# Mutating a nanobody against a DUF2187 domain-containing protein

The nanobody covered a surface made up of a loop near the target's N-terminus and the neighboring β-strands. The target was a DUF2187 domain-containing protein from unclassified Vequintavirinae, possibly one domain of the full protein.

Target sequence: MKDLMGIEMKVGDKVDFTYDDRKTIFKGIITRIIPSKGLAEIEYVDPTWTRTQRIRRTSKYIVKIK

Starting nanobody: AVQLQASGGGFVQPGGSLRLSCAASGFTSGISRTGWFRQAPGKEREFVSSISSSDGSTNYADSVKGRFTISRDNSKNTVYLQMNSLRAEDTATYYCAKFIIRSGDPGKLYWGQGTQVTVSS

A model of the two together, with the target as the first chain:
């Protein structure tokens, strides 16, 4: 599964992503790839709540930073 | 602010070639990725190709591999897309985007205005 820029993603990769179609970008780590659904699961800390969260996003919302 | 200017679009017959340019202006430091995307009427914008500013690594959508070549000239802050063996399905508005990677903070994504590519007999 590839990110927005066409780079292959794997579990453990550091990414930037958005979850609300707004301009807010978060940092997270890929925890699961679900190729049959075209989804990646990302674990991140929401700065508003200061707690770990997980979200699933399609390639269009994810940019790998390594 | 970073500004991106995409140019080089036009009208071409199937089998023809075009070279797109994406010129960046404004303050840009650090590692970035510049990518080409395209959107045909009634379709979602799709990835075409990208290149890294640091090591020149490239990526291509499967639909364009072997036909399109992305390259860069860092001295001119310009990224190119050489499009060969063009097909009708390549007809779209082509956009470039630059993602600036930042240490510690989330990066920044900038989009240019589109340039039209039309492939028709």
């Amino acid at each position: 599964m590839k990110d927005l820029m066409g780079i292959e993603m794997k579990v453990g990769d550091k990414v930037d992503f958005t979850y609300d179609d707004r301009k807010t970008i978060f940092k997270g780590i890929i925890t699961r790839i679900i190729p049959s659904k075209g989804l990646a699961e990302i674990e991140y800390v929401d700065p508003t709540w200061t707690r770990t969260q997980r979200i699933r996003r399609t390639s269009k919302y994810i940019v790998k930073i390594k | 602010a970073v500004q991106l200017q995409a140019s080089g679009g036009g009208f071409v017959q199937p089998g023809g070639s075009l070279r797109l340019s994406c010129a960046a202006s404004g303050f840009t430091s650090g590692i970035s990725r510049t990518g080409w995307f395209r959107q045909a009427p009634g379709k979602e914008r799709e990835f075409v190709s990208s290149i890294s500013s640091s090591d020149g690594s490239t990526n291509y959508a499967d639909s364009v591999k072997g036909r399109f070549t992305i390259s860069r000239d860092n001295s001119k802050n310009t990224v190119y897309l050489q499009m060969n063996s063009l097909r009708a399905e390549d007809t779209a508005t082509y956009y470039c985007a630059k993602f600036i990677i930042r240490s510690g903070d989330p990066g920044k994504l900038y989009w240019g205005q589109g340039t039209q590519v039309t492939v028709s007999s």

All structures and mutational effects were computed, and none was measured. Numbering is sequential along each chain and follows no antibody scheme.

Initially, binder residues Arg33, Phe37, Phe47, Ser50 and Asn59 surrounded the target's Leu4–Ile7 loop, while CDR3 lay against the strands. All mutations were in the binder.

## Candidate 1: Phe99His and Ile101Tyr

In CDR3, Phe99 rested against target Asp16 and Val63, and Ile101 grazed target Ile65. The pair was predicted to be beneficial and became the working design. His99 kept the Val63 contact and hydrogen-bonded to Asp16, plausibly suiting a carboxylate better than a nonpolar ring did. Tyr101 lay against target Ile65 and Lys66 and bonded to the Lys66 backbone. Either gain may have outweighed binder Asp105's lost backbone hydrogen bond to target Lys27.

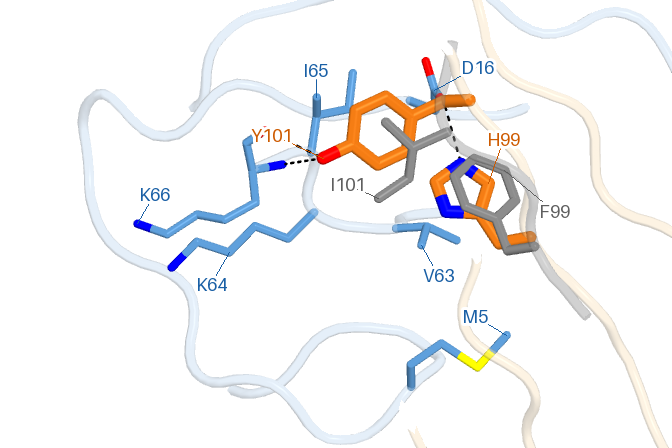
Phe99His and Ile101Tyr near target Asp16, Val63, Ile65 and Lys66, with old side chains gray, new ones orange and target residues blue. In every panel, a dashed line is a polar contact in that particular model; the text follows the consensus of the predictions, so the two can differ.

## Candidate 2: Asn59Gln and Gly107Phe

Asn59 in CDR2 touched target Gly6, and Gly107 in CDR3 made a backbone hydrogen bond to target Asp16. The calculation strongly disfavored this candidate. No reliable binding arrangement emerged, possibly because a phenyl ring could not fit where glycine approached the strand.

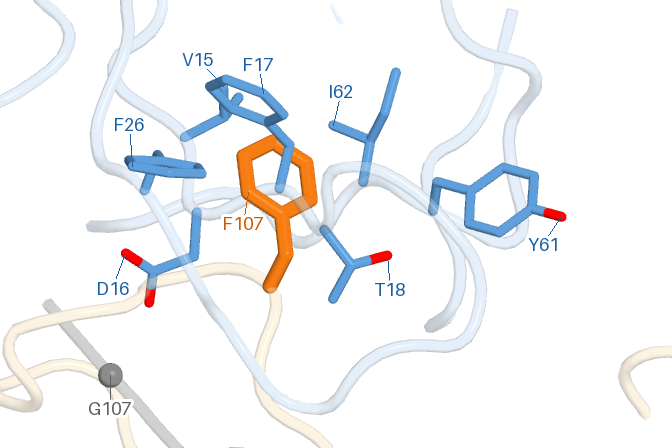
Gly107Phe, overlaid on the earlier pose, near target Asp16, Phe17 and Phe26.

## Candidate 3: His99Val and Gly104Tyr

His99 engaged target Asp16 and Val63, while Gly104 in CDR3 brushed target Lys27. Together the mutations were predicted to be strongly deleterious. The nanobody could not be placed with confidence. Valine cannot replace histidine's side-chain hydrogen bond, and tyrosine may have constrained the loop.

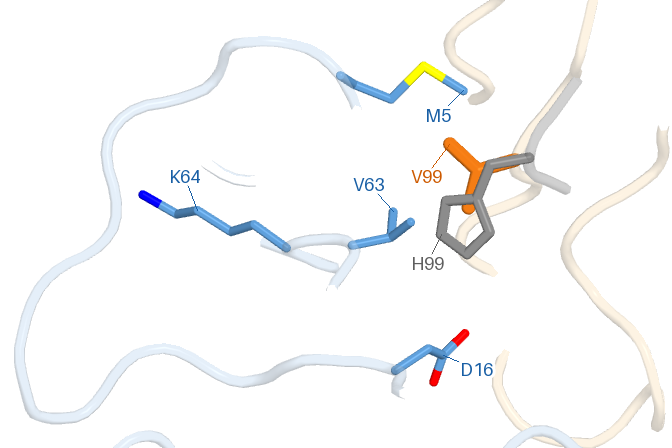
His99Val with target Met5, Asp16 and Val63.

## Candidate 4: Tyr101Phe and Asp105Gly

Tyr101 contacted target Ile65 and Lys66, whereas Asp105 in CDR3 scarcely reached target Lys27. The calculation favored this pair, and both mutations entered the working design. Phe101 retained only Ile65, but Gly105 and binder Arg102 formed backbone hydrogen bonds to Lys27, and binder Trp111 met target Leu4. Removing the aspartate may have let CDR3 settle along the strand.

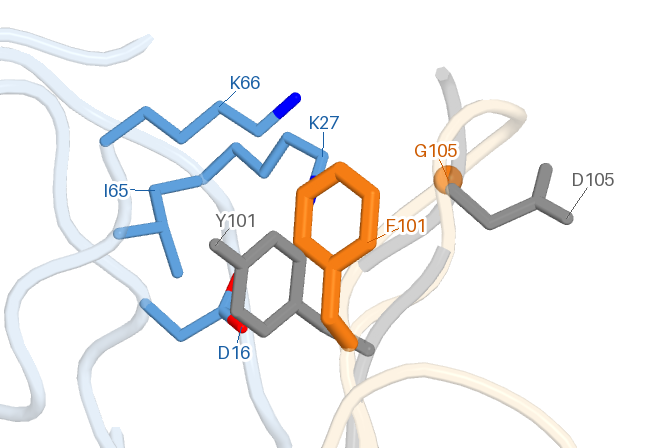
Tyr101Phe and Asp105Gly with target Lys27, Ile65 and Lys66.

## Candidate 5: Arg33Tyr and Ala97Trp

Arg33 in CDR1 lay across target Met5 and Ile7, and Ala97, at the base of CDR3, grazed Met5. The predicted effect was strongly deleterious. The model gave no dependable pose, perhaps because the aromatic rings crowded the space for Met5.

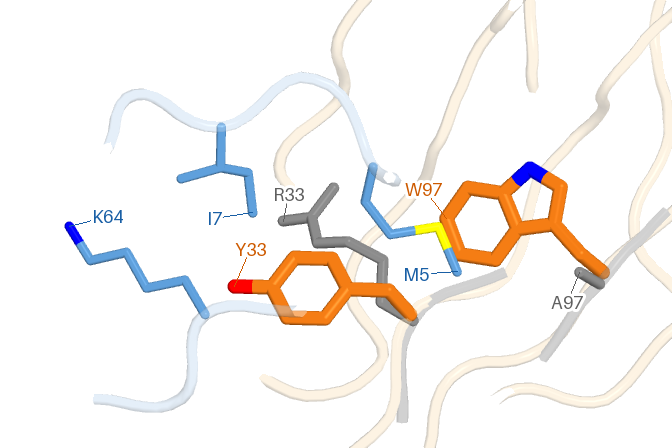
Arg33Tyr and Ala97Trp, overlaid on the earlier pose, near target Met5 and Ile7.

## Candidate 6: Arg33Asn and Pro106Met

Arg33 covered target Met5 and Ile7, while Pro106 in CDR3 sat against target Ile25 and Phe26. This combination was heavily disfavored by the calculation, and its placement was uncertain. Asparagine lacks arginine's reach and methionine lacks proline's rigidity, so either could have contributed.

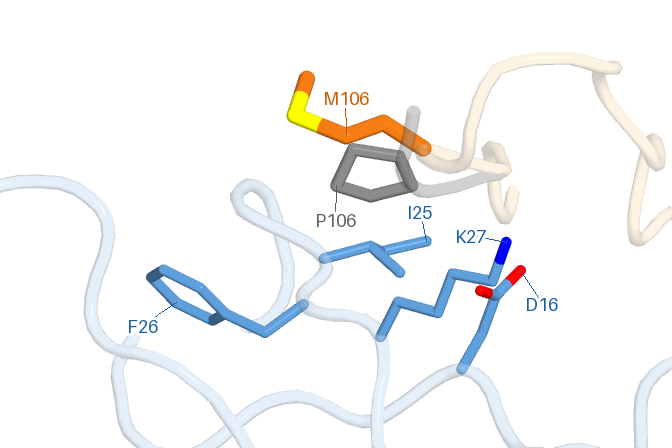
Pro106Met with target Ile25, Phe26 and Lys27.

## Candidate 7: His99Val and Gly105Pro

His99 hydrogen-bonded to target Asp16, and the Gly105 backbone to target Lys27. Replacing both was predicted to be strongly deleterious. No trustworthy complex resulted. Valine's nonpolar side chain and proline's missing amide hydrogen may have undermined both attachments.

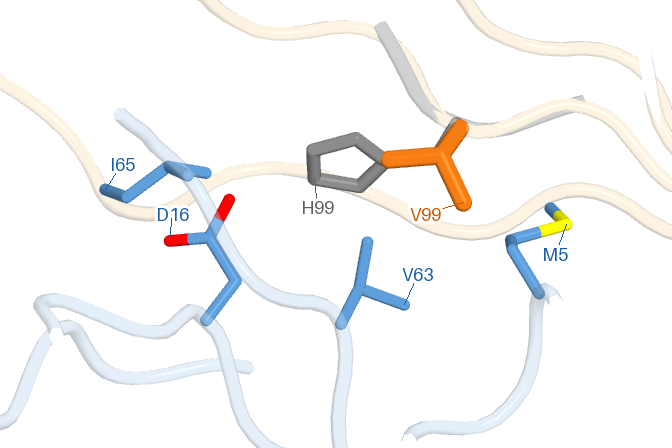
His99Val, overlaid on the earlier pose, near target Asp16 and Val63.

## Candidate 8: Asn59Met and Phe101Trp

Asn59 touched target Gly6, and Phe101 touched target Ile65. The pair was predicted to be neutral and was not kept. The nanobody adopted a different pose, with Met59 against target Lys64, Ile65 and Lys66, and Trp101 against target Asp16, Thr18, Ile25, Tyr61, Ile62 and Val63. The tie therefore said little about either residue's fit in the original arrangement.

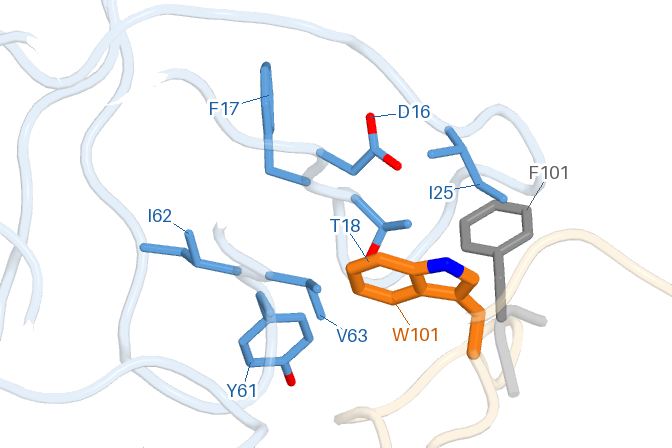
Phe101Trp, with the old binder overlaid on the new pose, near target Asp16, Ile25, Tyr61 and Val63.

## Candidate 9: Ile31Asp and Phe101Tyr

Ile31 in CDR1 had no consistent target partner, and Phe101 rested on target Ile65. Favored by the calculation, this candidate became the working design. Asp31 formed a salt bridge with target Lys66, while Tyr101 touched both Ile65 and Lys66. Better engagement of this terminal lysine probably helped, although the two contributions were not separated.

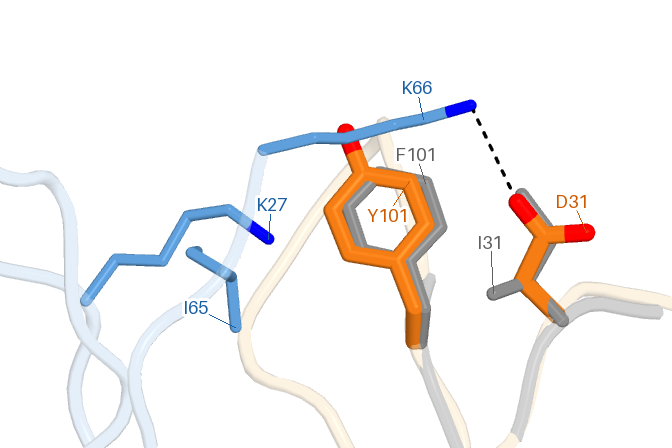
Ile31Asp and Phe101Tyr with target Ile65 and Lys66.

## Candidate 10: Arg102Lys and Gly105Ile

Both original CDR3 residues made backbone hydrogen bonds to target Lys27. The predicted effect was neutral, leaving the working design unchanged. Lys102 and Ile105 preserved those bonds, suggesting that the main chain mattered most here and that position 105 did not require glycine.

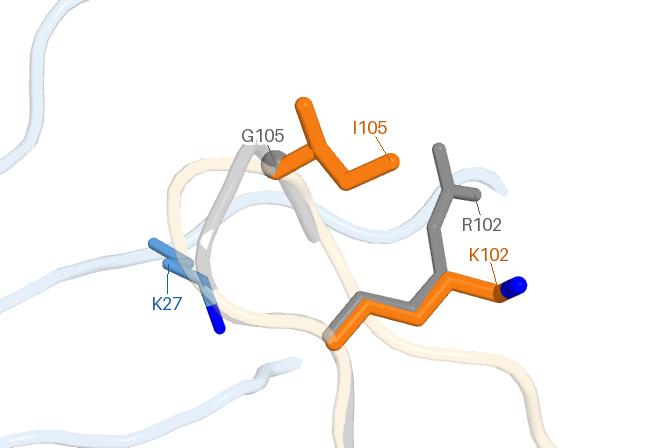
Arg102Lys and Gly105Ile beside target Lys27.

## Candidate 11: His99Tyr and Tyr101Phe

His99 contacted target Asp16 and Val63, and Tyr101 contacted target Ile65 and Lys66. The calculation disfavored the pair. Tyr99 still bonded to Asp16 and touched Val63, but Phe101 exchanged Lys66 for Val63, and binder Arg102 lost its backbone bond to target Lys27. Because Phe101 had appeared in a favored candidate, the larger ring at 99 was a plausible, though unproven, cause.

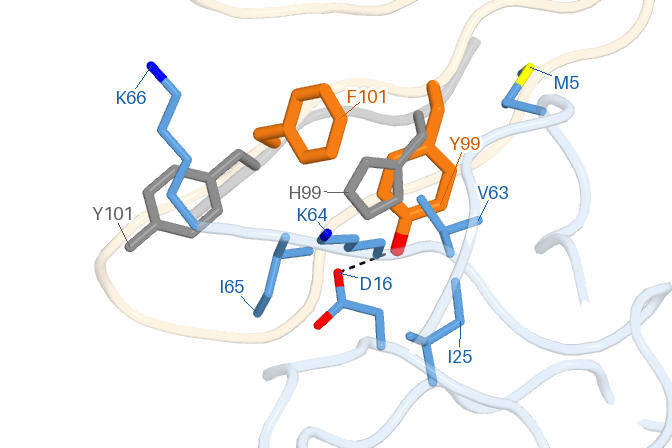
His99Tyr and Tyr101Phe with target Asp16, Val63, Ile65 and Lys66.

## Candidate 12: Arg102Met and Ser103Glu

Arg102 bonded through its backbone to target Lys27, which its neighbor Ser103 only skimmed. These mutations were predicted to be neutral and were not retained. Met102 kept the bond, and Glu103 remained marginal, forming no salt bridge with the lysine despite its opposite charge.

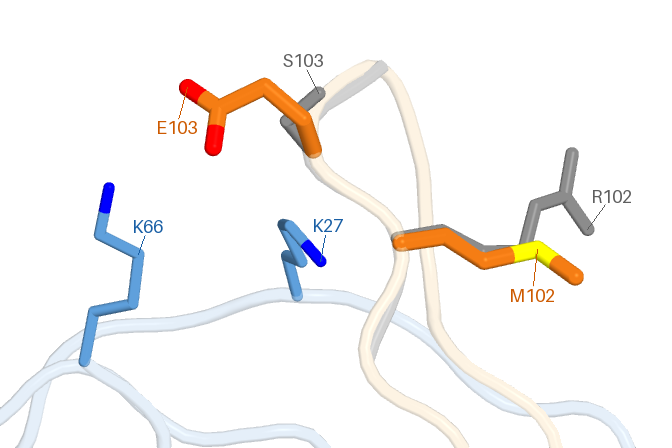
Arg102Met and Ser103Glu with target Lys27 and Lys66.

## Candidate 13: Arg33Val and Arg102Glu

Arg33 spanned target Met5 and Ile7, and Arg102 held its backbone bond to target Lys27. The calculation strongly disfavored their replacement. Glu102 maintained the bond, but Val33 reached only Met5, and binder Tyr101 lost target Lys66. Shortening residue 33 seemed the likelier cause, though a cost from the charge reversal at 102 could not be excluded.

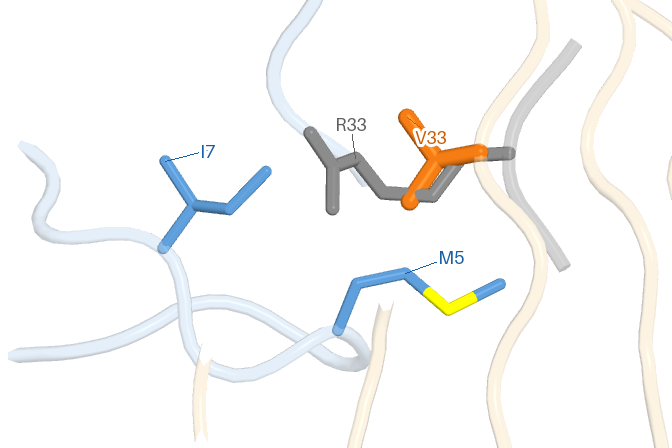
Arg33Val with target Met5 and Ile7.

## Candidate 14: Tyr101Phe and Gly107Pro

Tyr101 lay against target Ile65 and Lys66, and the Gly107 backbone bonded to target Asp16. This pair was predicted to be strongly deleterious. Phe101 kept only Ile65, and Pro107 touched target Asp16 and Ile25 without the hydrogen bond. Binder Arg102 and Gly105 lost their bonds to target Lys27, and binder Pro106 lost Ile25. Proline, which cannot donate a backbone hydrogen bond, probably disturbed the whole loop.

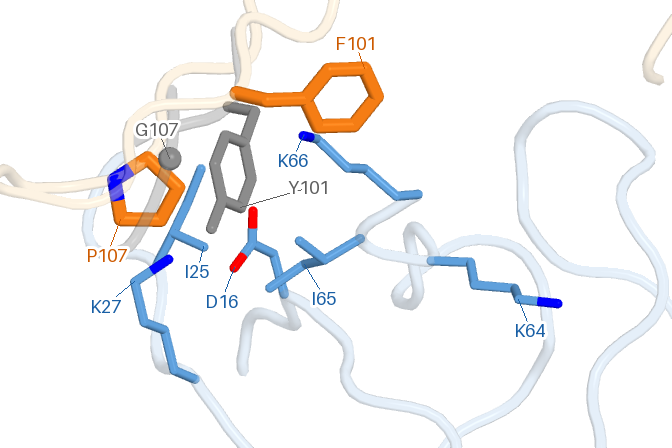
Tyr101Phe and Gly107Pro with target Asp16, Ile25, Lys27 and Ile65.

## Candidate 15: Ala97Ile and Pro106Trp

Ala97 made marginal contact with target Met5, while Pro106 rested on target Ile25 and Phe26. The larger residues were strongly disfavored by the calculation. Ile97 pressed against Met5, Trp106 added target Pro47, and binder Leu109 reached Ile25, but binder Gly107 lost its backbone bond to target Asp16. The extra packing apparently could not compensate.

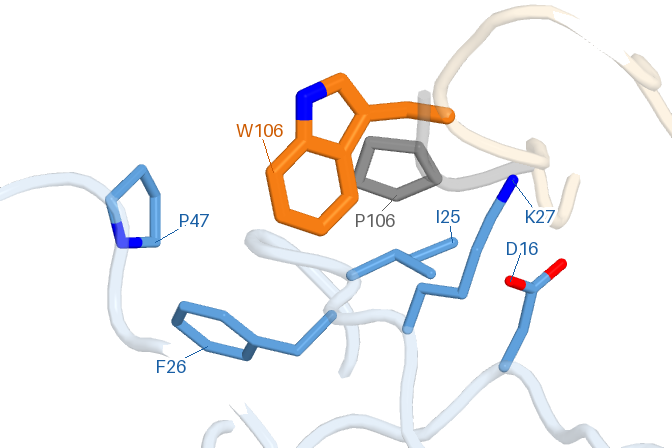
Pro106Trp with target Asp16, Ile25, Phe26 and Pro47.

## Candidate 16: Arg33Val and Pro106Phe

Arg33 contacted target Met5 and Ile7, and Pro106 contacted target Ile25 and Phe26. A strongly deleterious effect was predicted. Val33 retained only Met5, Phe106 retained only Ile25, and binder Gly107 no longer bonded to target Asp16. Both parts of the interface appeared to suffer.

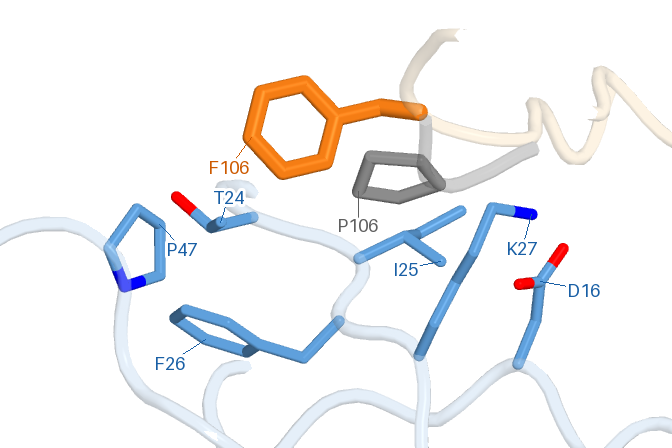
Pro106Phe with target Asp16, Ile25 and Phe26.

## The final design and the target's preferences

Candidate 9 was the best design overall, strongly favored over the start by the calculation. It carried Ile31Asp, Phe99His, Ile101Tyr and Asp105Gly, and its interface was predicted with confidence.

Final nanobody: AVQLQASGGGFVQPGGSLRLSCAASGFTSGDSRTGWFRQAPGKEREFVSSISSSDGSTNYADSVKGRFTISRDNSKNTVYLQMNSLRAEDTATYYCAKHIYRSGGPGKLYWGQGTQVTVSS

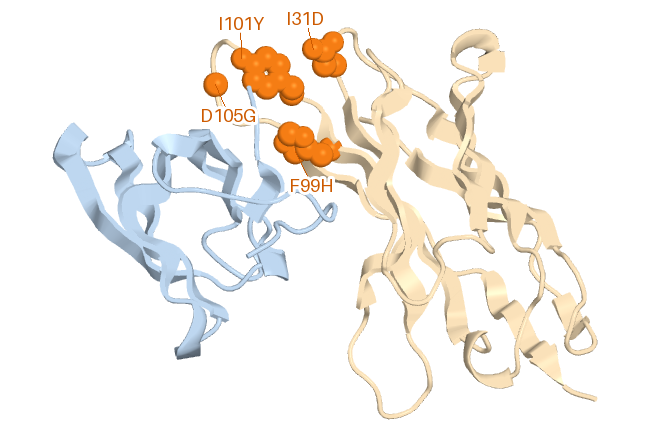
The final complex, with the target pale blue, the binder pale orange and side chains that differ from the start as orange spheres.

Because mutations came in pairs, individual preferences remain inferences. Around target Met5, the predictions favored a long Arg33 and a small Ala97, alongside the unvaried Phe37, Phe47 and Ser50. They also favored a compact hydrogen-bonding histidine at binder position 99 for target Asp16, and an acidic residue at 31 with tyrosine at 101 for target Lys66 and Ile65.

Along the strands, the predictions favored preserving the CDR3 backbone, with Pro106 against target Ile25 and Phe26 and Gly107 bonded to target Asp16. Binder positions 102 and 105 tolerated some substitutions that kept their backbone bonds to target Lys27. The changes to avoid, by these calculations, were replacing Arg33, enlarging residues 97, 106 or 107, putting valine or tyrosine at 99, and introducing proline at 105 or 107.